# A nanobody against an Alteromonas McjB domain protein

The target is the microcin J25-processing protein McjB C-terminal domain-containing protein from Alteromonas.

Target sequence: MLLNIVANWFYGVNWSVINSRQSRNSSGQEMKWFLVAWFKLAKWHLTINYRAYSVWRHEVVSPCHDLVISSSEGIDPMALIKQVDLAADHHLFKLNSLRRCVVQREMLVRNGVPATLHFGAYSKLGDTKVKCWLDVGGKLLNENPSEIAKYKELDLSKPKGIDWLAFLL

Starting nanobody, numbered sequentially along the chain: QVQLQESGGGLVQAGGSLRLSCAASGSRDSFRNMGWYRQAPGKEREFVAAIKRGGKTKYADSVKGRFTISRDNAKNTVYLQMNSLKPEDTAVYYCAVFDNNDDITLYWGQGTQVTVSS

This is the structural model for those sequences.
């Protein structure tokens, strides 16, 4: 239940301890990212499930190349990505690559790190595999390039046909 | 191992109706998303209709108002009621089921022929 999650957040989390750890070491920063990611994953899961693609399309099709106002200081994109995945693994919902990538991108961009979503498909034994992945500063940080090469990229900016796929994810 | 069984296709006159069914079986209790696609001879497979577990639906523009998708979650079955059929609706209709709890996998049925005579 959403109320139980919120109540556990308010009553089970010591904000002063979290803030103190963040100021002392990188473990505090990773704990903050985990917690932020957990709630963003819940929000995006419900958004993707129940809102029209037109509402959340901008997080899927917009390149981030113009976000050069980032702090050059101290953000490890791989560490942030891994905290989102850790939060997803310990979640109440089952969170596929789309939900993970949307949250990873949102948090990277908010920390001044440009990232772009990609969507691909390939057929294996009659079935179709679909995957979302990130390009972070032109690199595939959390993906095996030989596996990604199997996928034929879908152009998410084209309106025909893609809205129904987004609806089903 | 997911298996999809389509039924309800056939020959019908223009203006007629057909009801397609697709029963999903395997280790899954319920799939989140189910849908129908179709492929006419010499054309690419195209989206027809989809329905989420919660009941929200989406239709291709070419079938809106004529086709109705529904599902029975207890039977893991999706239905397509096709009314006011036109010769351009003639195609092989494929059931599709999304397993998106882990990696996103789209499972396809074998297809059922729908032929609409003028």
């Amino acid at each position: 239940m959403l109320l139980n999650i919120v109540a556990n957040w308010f009553y089970g989390v010591n904000w002063s301890v979290i803030n103190s750890r963040q100021s002392r070491n990188s473990s505090g920063q990773e704990m903050k990212w985990f917690l932020v990611a957990w709630f963003k994953l819940a929000k995006w899961h419900l958004t993707i499930n129940y809102r029209a693609y037109s509402v959340w399309r901008h997080e899927v099709v917009s390149p981030c190349h113009d976000l050069v106002i980032s702090s050059s200081e101290g953000i490890d994109p791989m560490a942030l990505i891994k905290q989102v995945d850790l939060a997803a693994d310990h979640h109440l919902f089952k969170l596929n690559s789309l939900r993970r990538c949307v949250v990873q991108r949102e948090m990277l961009v908010r920390n001044g790190v440009p990232a772009t979503l990609h969507f691909g498909a390939y057929s294996k034994l009659g079935d179709t595999k679909v995957k979302c992945w990130l390009d972070v500063g032109g690199k595939l940080l959390n993906e095996n390039p030989s596996e990604i090469a199997k996928y034929k990229e879908l152009d998410l900016s084209k309106p025909k046909g893609i809205d129904w796929l987004a609806f089903l994810l | 191992q997911v298996q999809l069984q389509e039924s309800g296709g056939g020959l019908v006159q223009a203006g007629g109706s057909l009801r397609l069914s697709c029963a999903a079986s395997g280790s899954r209790d319920s799939f989140r998303n189910m849908g129908w696609y179709r492929q006419a001879p010499g054309k690419e497979r195209e989206f027809v209709a989809a329905i989420k577990r919660g009941g929200k639906t989406k239709y291709a523009d070419s079938v809106k108002g004529r086709f109705t998708i529904s599902r029975d979650n207890a039977k893991n079955t999706v239905y397509l009621q096709m009314n006011s059929l036109k010769p351009e609706d003639t195609a092989v209709y494929y059931c599709a089921v999304f397993d998106n709890n882990d990696d996103i996998t789209l499972y396809w049925g074998q297809g059922t022929q729908v032929t609409v005579s003028s």

All structures and effects described here are computed predictions, and none has been tested by experiment.

## CDR3 along the target's strand and helices

With Leu106Ile in CDR3, the binder is expected to bind more tightly, and this design becomes the incumbent. Both residues pack against target Thr128 and form a backbone hydrogen bond with it. Isoleucine's β-branch may favor the extended shape this strand pairing needs. Elsewhere, binder Arg32 gains hydrogen bonds to target Asn49 and Leu169, while binder Ala50 loses contact with target Phe167.

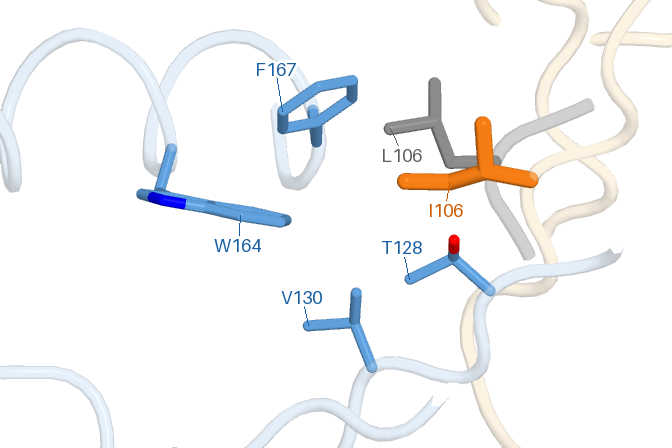
Leu106Ile near target Thr128 and Val130, with the old side chain gray, the new one orange and target residues blue. Throughout, dashed lines are the polar contacts of just the one model drawn; the text follows the consensus of the predictions, so the two can differ.

Compared with the incumbent, the binder carrying Ile104Tyr shows a predicted loss of affinity. Tyrosine keeps isoleucine's packing and backbone bond with target Val130, and also reaches target Asn96 and Ser97. However, the salt bridge from binder Asp103 to target Lys131 disappears, suggesting that the larger ring unsettles its neighbors.

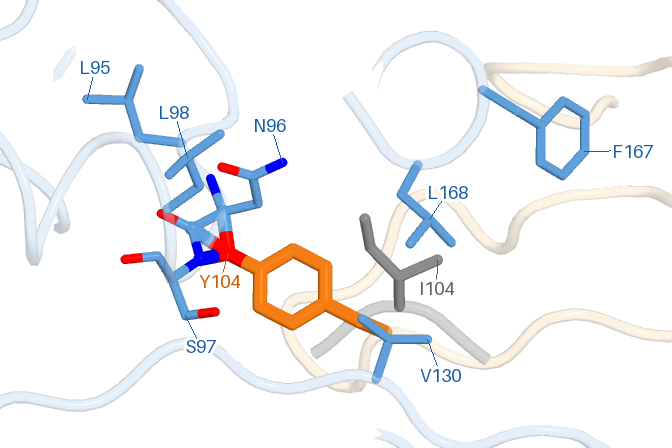
Ile104Tyr among target Asn96, Ser97 and Val130.

The modelled interaction between the target and the Phe98Leu variant is essentially unaffected, so the incumbent stays. In this comparison the CDR3 phenylalanine has no stable contact, whereas leucine rests on target Phe167 and Leu168. The added hydrophobic contact brings no evident benefit.

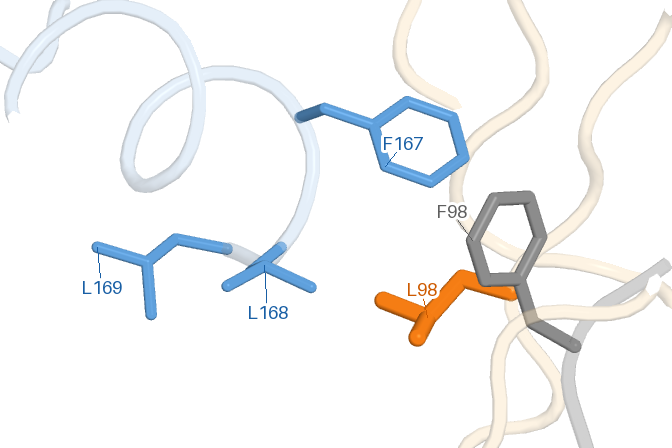
Phe98Leu beside target Phe167, Leu168 and Leu169.

## Polar contacts at target Asn49 and Asn96

When Lys52Pro is introduced into the incumbent's CDR2, predicted binding is weakened. Lysine donates a hydrogen bond to the backbone of target Asn49, while proline makes no lasting contact. Proline has no donor to offer and may also distort the loop.

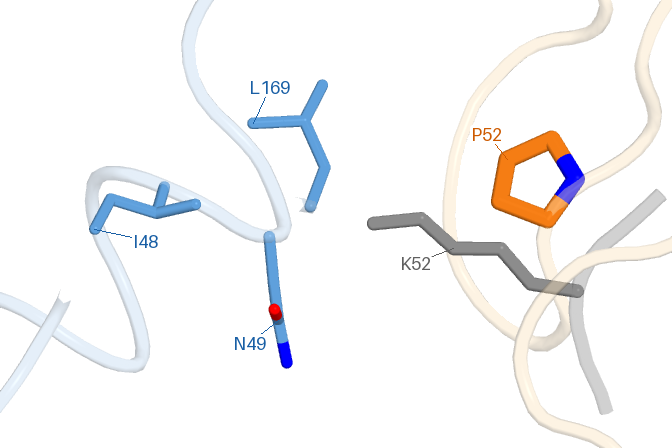
Lys52Pro near target Ile48, Asn49 and Leu169.

Under the CDR3 mutation Asn100Gln, interaction with the target is predicted to be disfavored. Asparagine hydrogen-bonds to target Asn96, but glutamine finds no steady partner, and the binder's links to target Lys94 and Lys131 also lapse. The amide is the same, so the extra methylene probably carries it out of position.

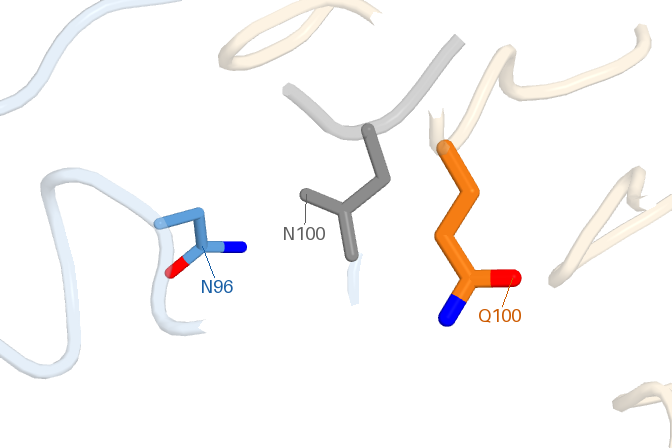
Asn100Gln beside target Asn96.

## The strand edge and the Asp163 region

With Thr105Tyr in CDR3, the binder is expected to bind less tightly. Threonine both packs against target Lys129 and hydrogen-bonds to it. Tyrosine lies against target Asp127 and Lys129 but gives up that bond, and the binder's Asp103 salt bridge is lost as well.

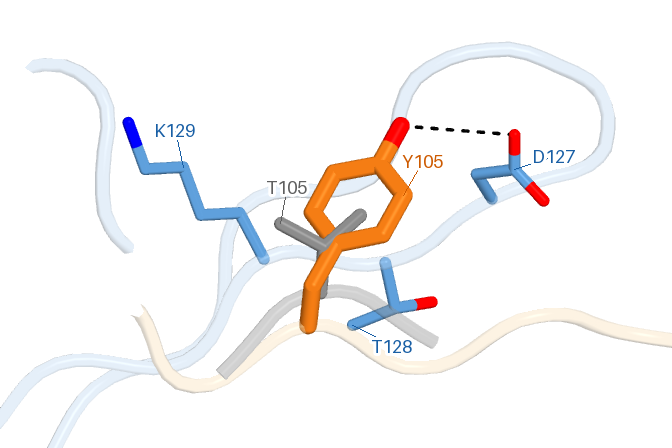
Thr105Tyr alongside target Asp127, Thr128 and Lys129.

Relative to the incumbent, the binder carrying Thr105Asn shows lower predicted affinity. Asparagine only grazes target Thr128 and Lys129, replacing neither threonine's packing nor its hydrogen bond. Together, the two substitutions suggest that polarity alone is insufficient, and that threonine's short, branched shape places its hydroxyl well on the strand.

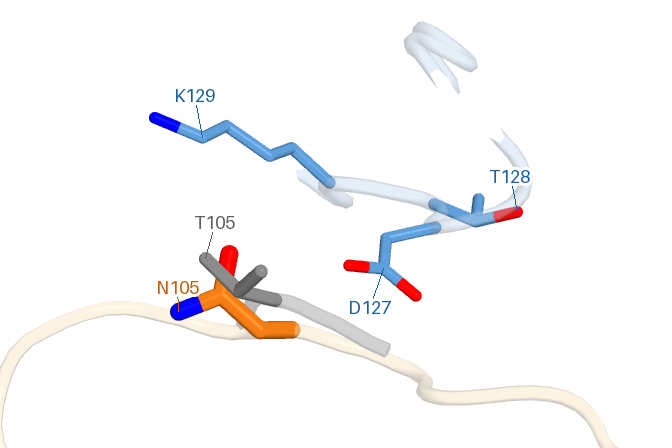
Thr105Asn next to target Asp127, Thr128 and Lys129.

The computed interaction between the target and the Lys58Val variant is about the same, and the mutation is not kept. Here the CDR2 lysine merely brushes target Asp163, and valine is just as marginal against target Ala166. One weak contact replaces another.

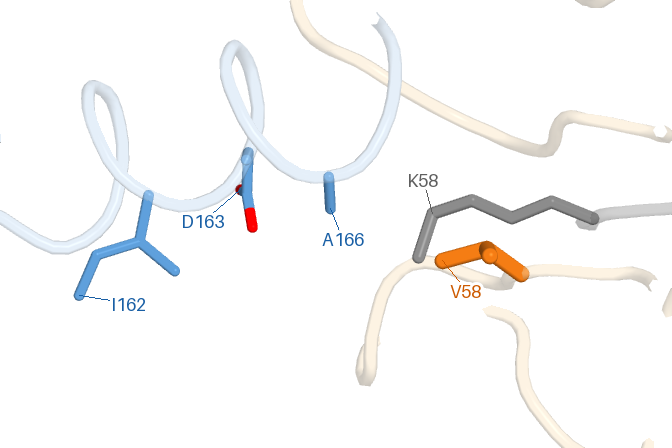
Lys58Val near target Ile162, Asp163 and Ala166.

When Ile106Trp is introduced into the incumbent, predicted binding is greatly weakened. Isoleucine packs and pairs with target Thr128, but the tryptophan design yields no reliable bound arrangement, so its contacts cannot be read. A plausible explanation is that the indole is too bulky for a site that accepts leucine and isoleucine.

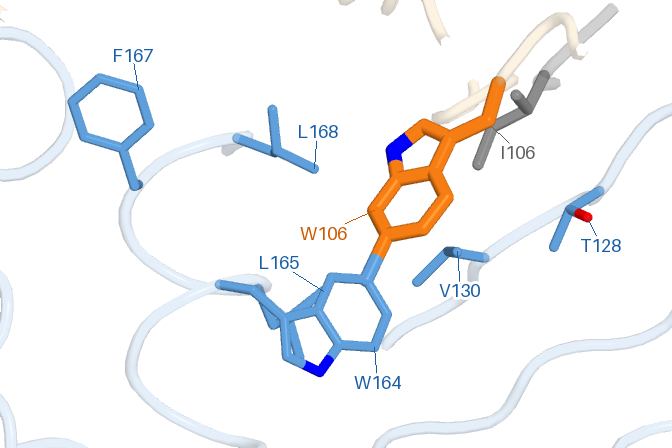
Ile106Trp with target Thr128, Val130, Trp164 and Leu168.

## The Ser97 helix, Leu168 and the periphery

Under the CDR3 mutation Asp102Tyr, interaction with the target is predicted to be favored, and this design becomes the incumbent. Aspartate offers only a backbone hydrogen bond with target Ser97. Tyrosine preserves it and adds packing against target Ser97 and Arg100. Aromatic rings sit well against arginine, which probably contributes here. Binder Lys58 also gains a salt bridge to target Asp163.

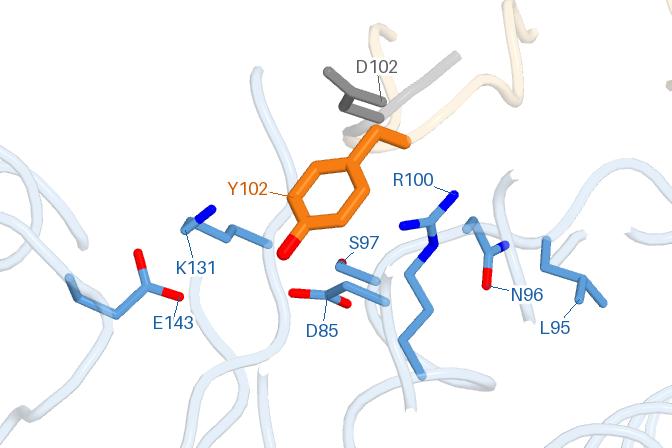
Asp102Tyr among target Asn96, Ser97, Arg100 and Glu143.

With Met34Arg in CDR1, the binder is expected to bind just as tightly, and the incumbent stands. Methionine and arginine each make only glancing contact with target Leu168, which may be why such a large chemical change matters so little.

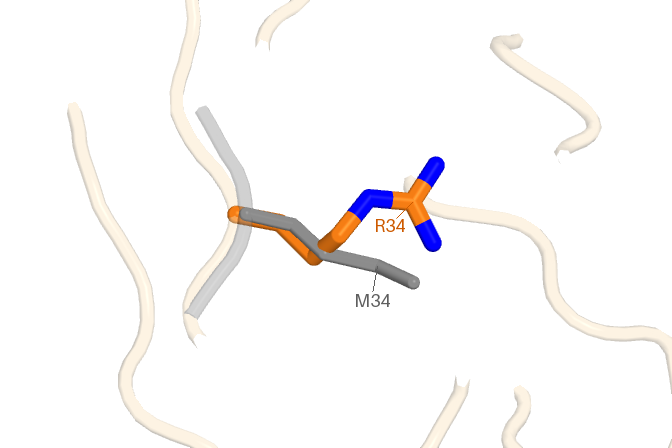
Met34Arg, with no target residue close enough to be drawn.

In comparison to the incumbent, the binder carrying Phe98Val shows a predicted gain in affinity and takes its place. In this background, both phenylalanine and valine pack on target Leu168. Binder Tyr37 now reaches that leucine too, and binder Arg32 bonds to the backbone of target Lys94, although binder Asn100 loses its bond to target Asn96. Since leucine was neutral earlier, valine's compact, β-branched shape may be what lets the surrounding residues settle.

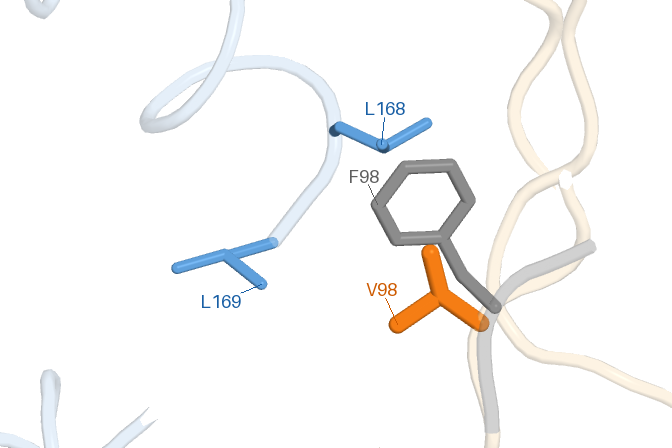
Phe98Val beside target Leu168 and Leu169.

The modelled interaction between the target and the Tyr59Phe variant is unaffected, so tyrosine stays. Neither ring at this CDR2 position holds a contact with the target, leaving the hydroxyl with no apparent role in recognition.

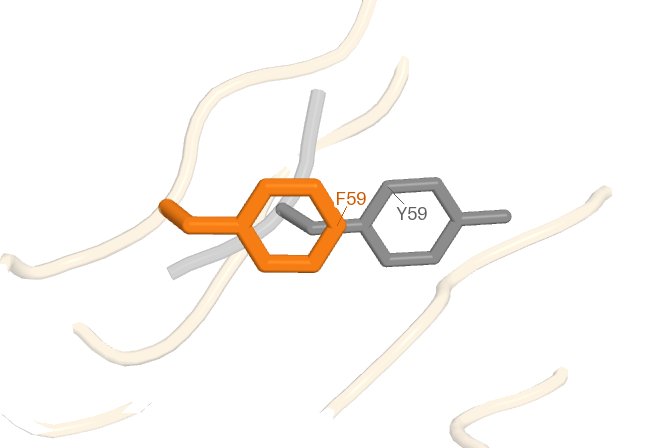
Tyr59Phe, with no target residue near enough to be shown.

## The Phe167 patch and the Lys94 loop

When Lys58Asn is introduced into the incumbent, predicted binding is left essentially unchanged, and the mutation is set aside. Asparagine retains lysine's packing on target Phe167 but not its salt bridge to target Asp163, while binder Tyr102 gains a hydrogen bond to target Glu143. As with valine, the positive charge appears dispensable.

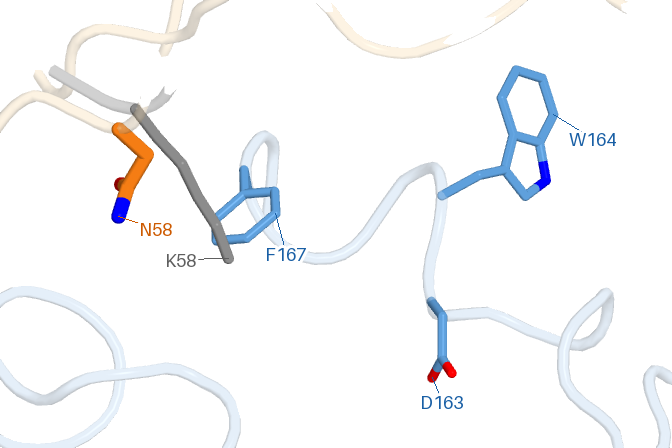
Lys58Asn near target Asp163, Trp164 and Phe167.

Under the Tyr102Phe mutation, interaction with the target is predicted to be disfavored. Phenylalanine keeps the backbone bond with target Ser97 and the packing on target Arg100, but no longer packs against target Asn96 or Ser97. The binder's Asp103 salt bridge also goes. Tyrosine's hydroxyl may help seat the ring in these polar surroundings, although it has no steady hydrogen bond in the incumbent.

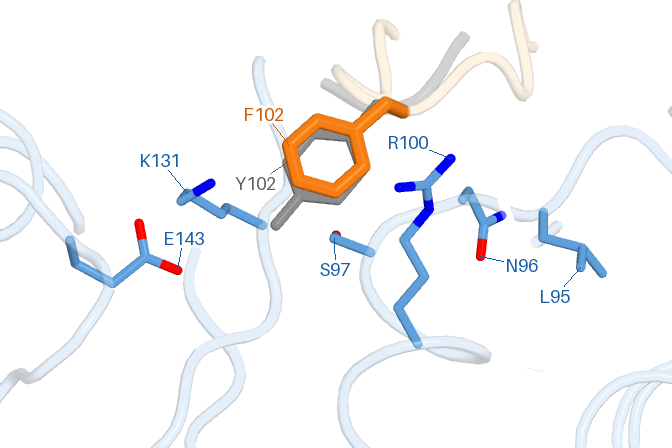
Tyr102Phe among target Asn96, Ser97, Arg100 and Glu143.

With Asn101His in CDR3, the binder is expected to bind less tightly. Asparagine only skims target Lys94 and Asn96, whereas histidine packs on the former and forms a backbone bond with the latter. Meanwhile, binder Arg32 loses its bond to target Lys94 and binder Asn100 its packing there, so the ring may win its contacts at their expense.

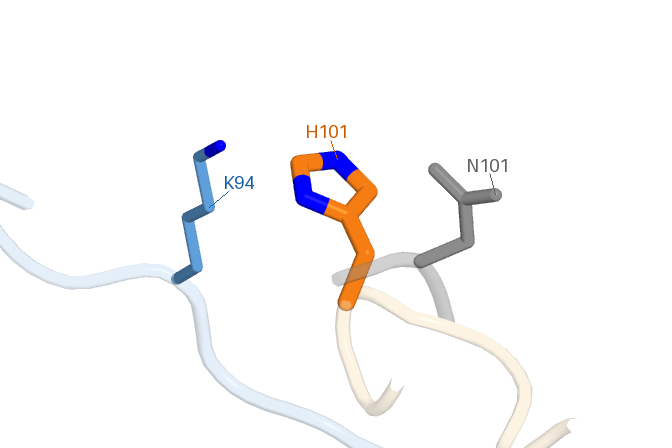
Asn101His beside target Lys94.

## What the target asks of a binder

The best design carries Phe98Val, Asp102Tyr and Leu106Ile. It is predicted to bind far better than the starting nanobody, with a confidently modelled interface.

Final sequence: QVQLQESGGGLVQAGGSLRLSCAASGSRDSFRNMGWYRQAPGKEREFVAAIKRGGKTKYADSVKGRFTISRDNAKNTVYLQMNSLKPEDTAVYYCAVVDNNYDITIYWGQGTQVTVSS

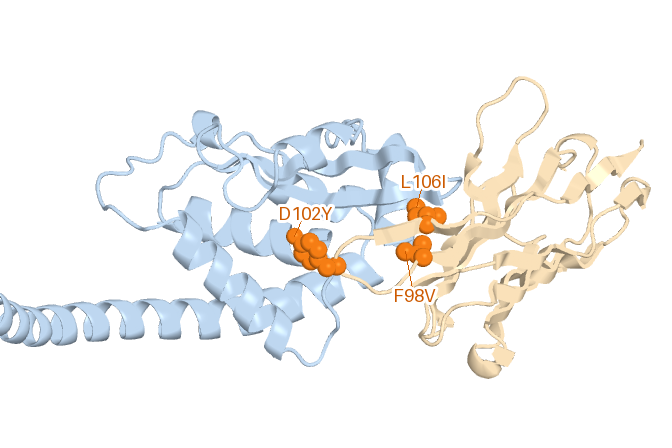
The final complex, with the target pale blue, the binder pale orange and the side chains that differ from the start as orange spheres.

The predictions favor a CDR3 that pairs with the target's strand through β-branched residues: Ile104 against target Val130, Thr105 against target Lys129 and Ile106 against target Thr128. Next to these, binder Asp103 bridges to target Lys131, a contact missing from several designs predicted to be weaker. Binder position 102 prefers tyrosine, hydroxyl included, against target Ser97 and Arg100.

The target's hydrophobic Trp164, Phe167 and Leu168 are covered by binder Phe47, Ala50 and Tyr37 respectively, with a compact valine preferred at binder position 98. The models also favor keeping the binder's Lys52 as a hydrogen-bond donor and its short asparagines at 100 and 101, while positions 34, 58 and 59 tolerate the changes tried.

They argue against large aromatic rings at binder positions 104 to 106, asparagine at 105, proline at 52, and side chains that gain local contacts while disturbing those of their neighbors.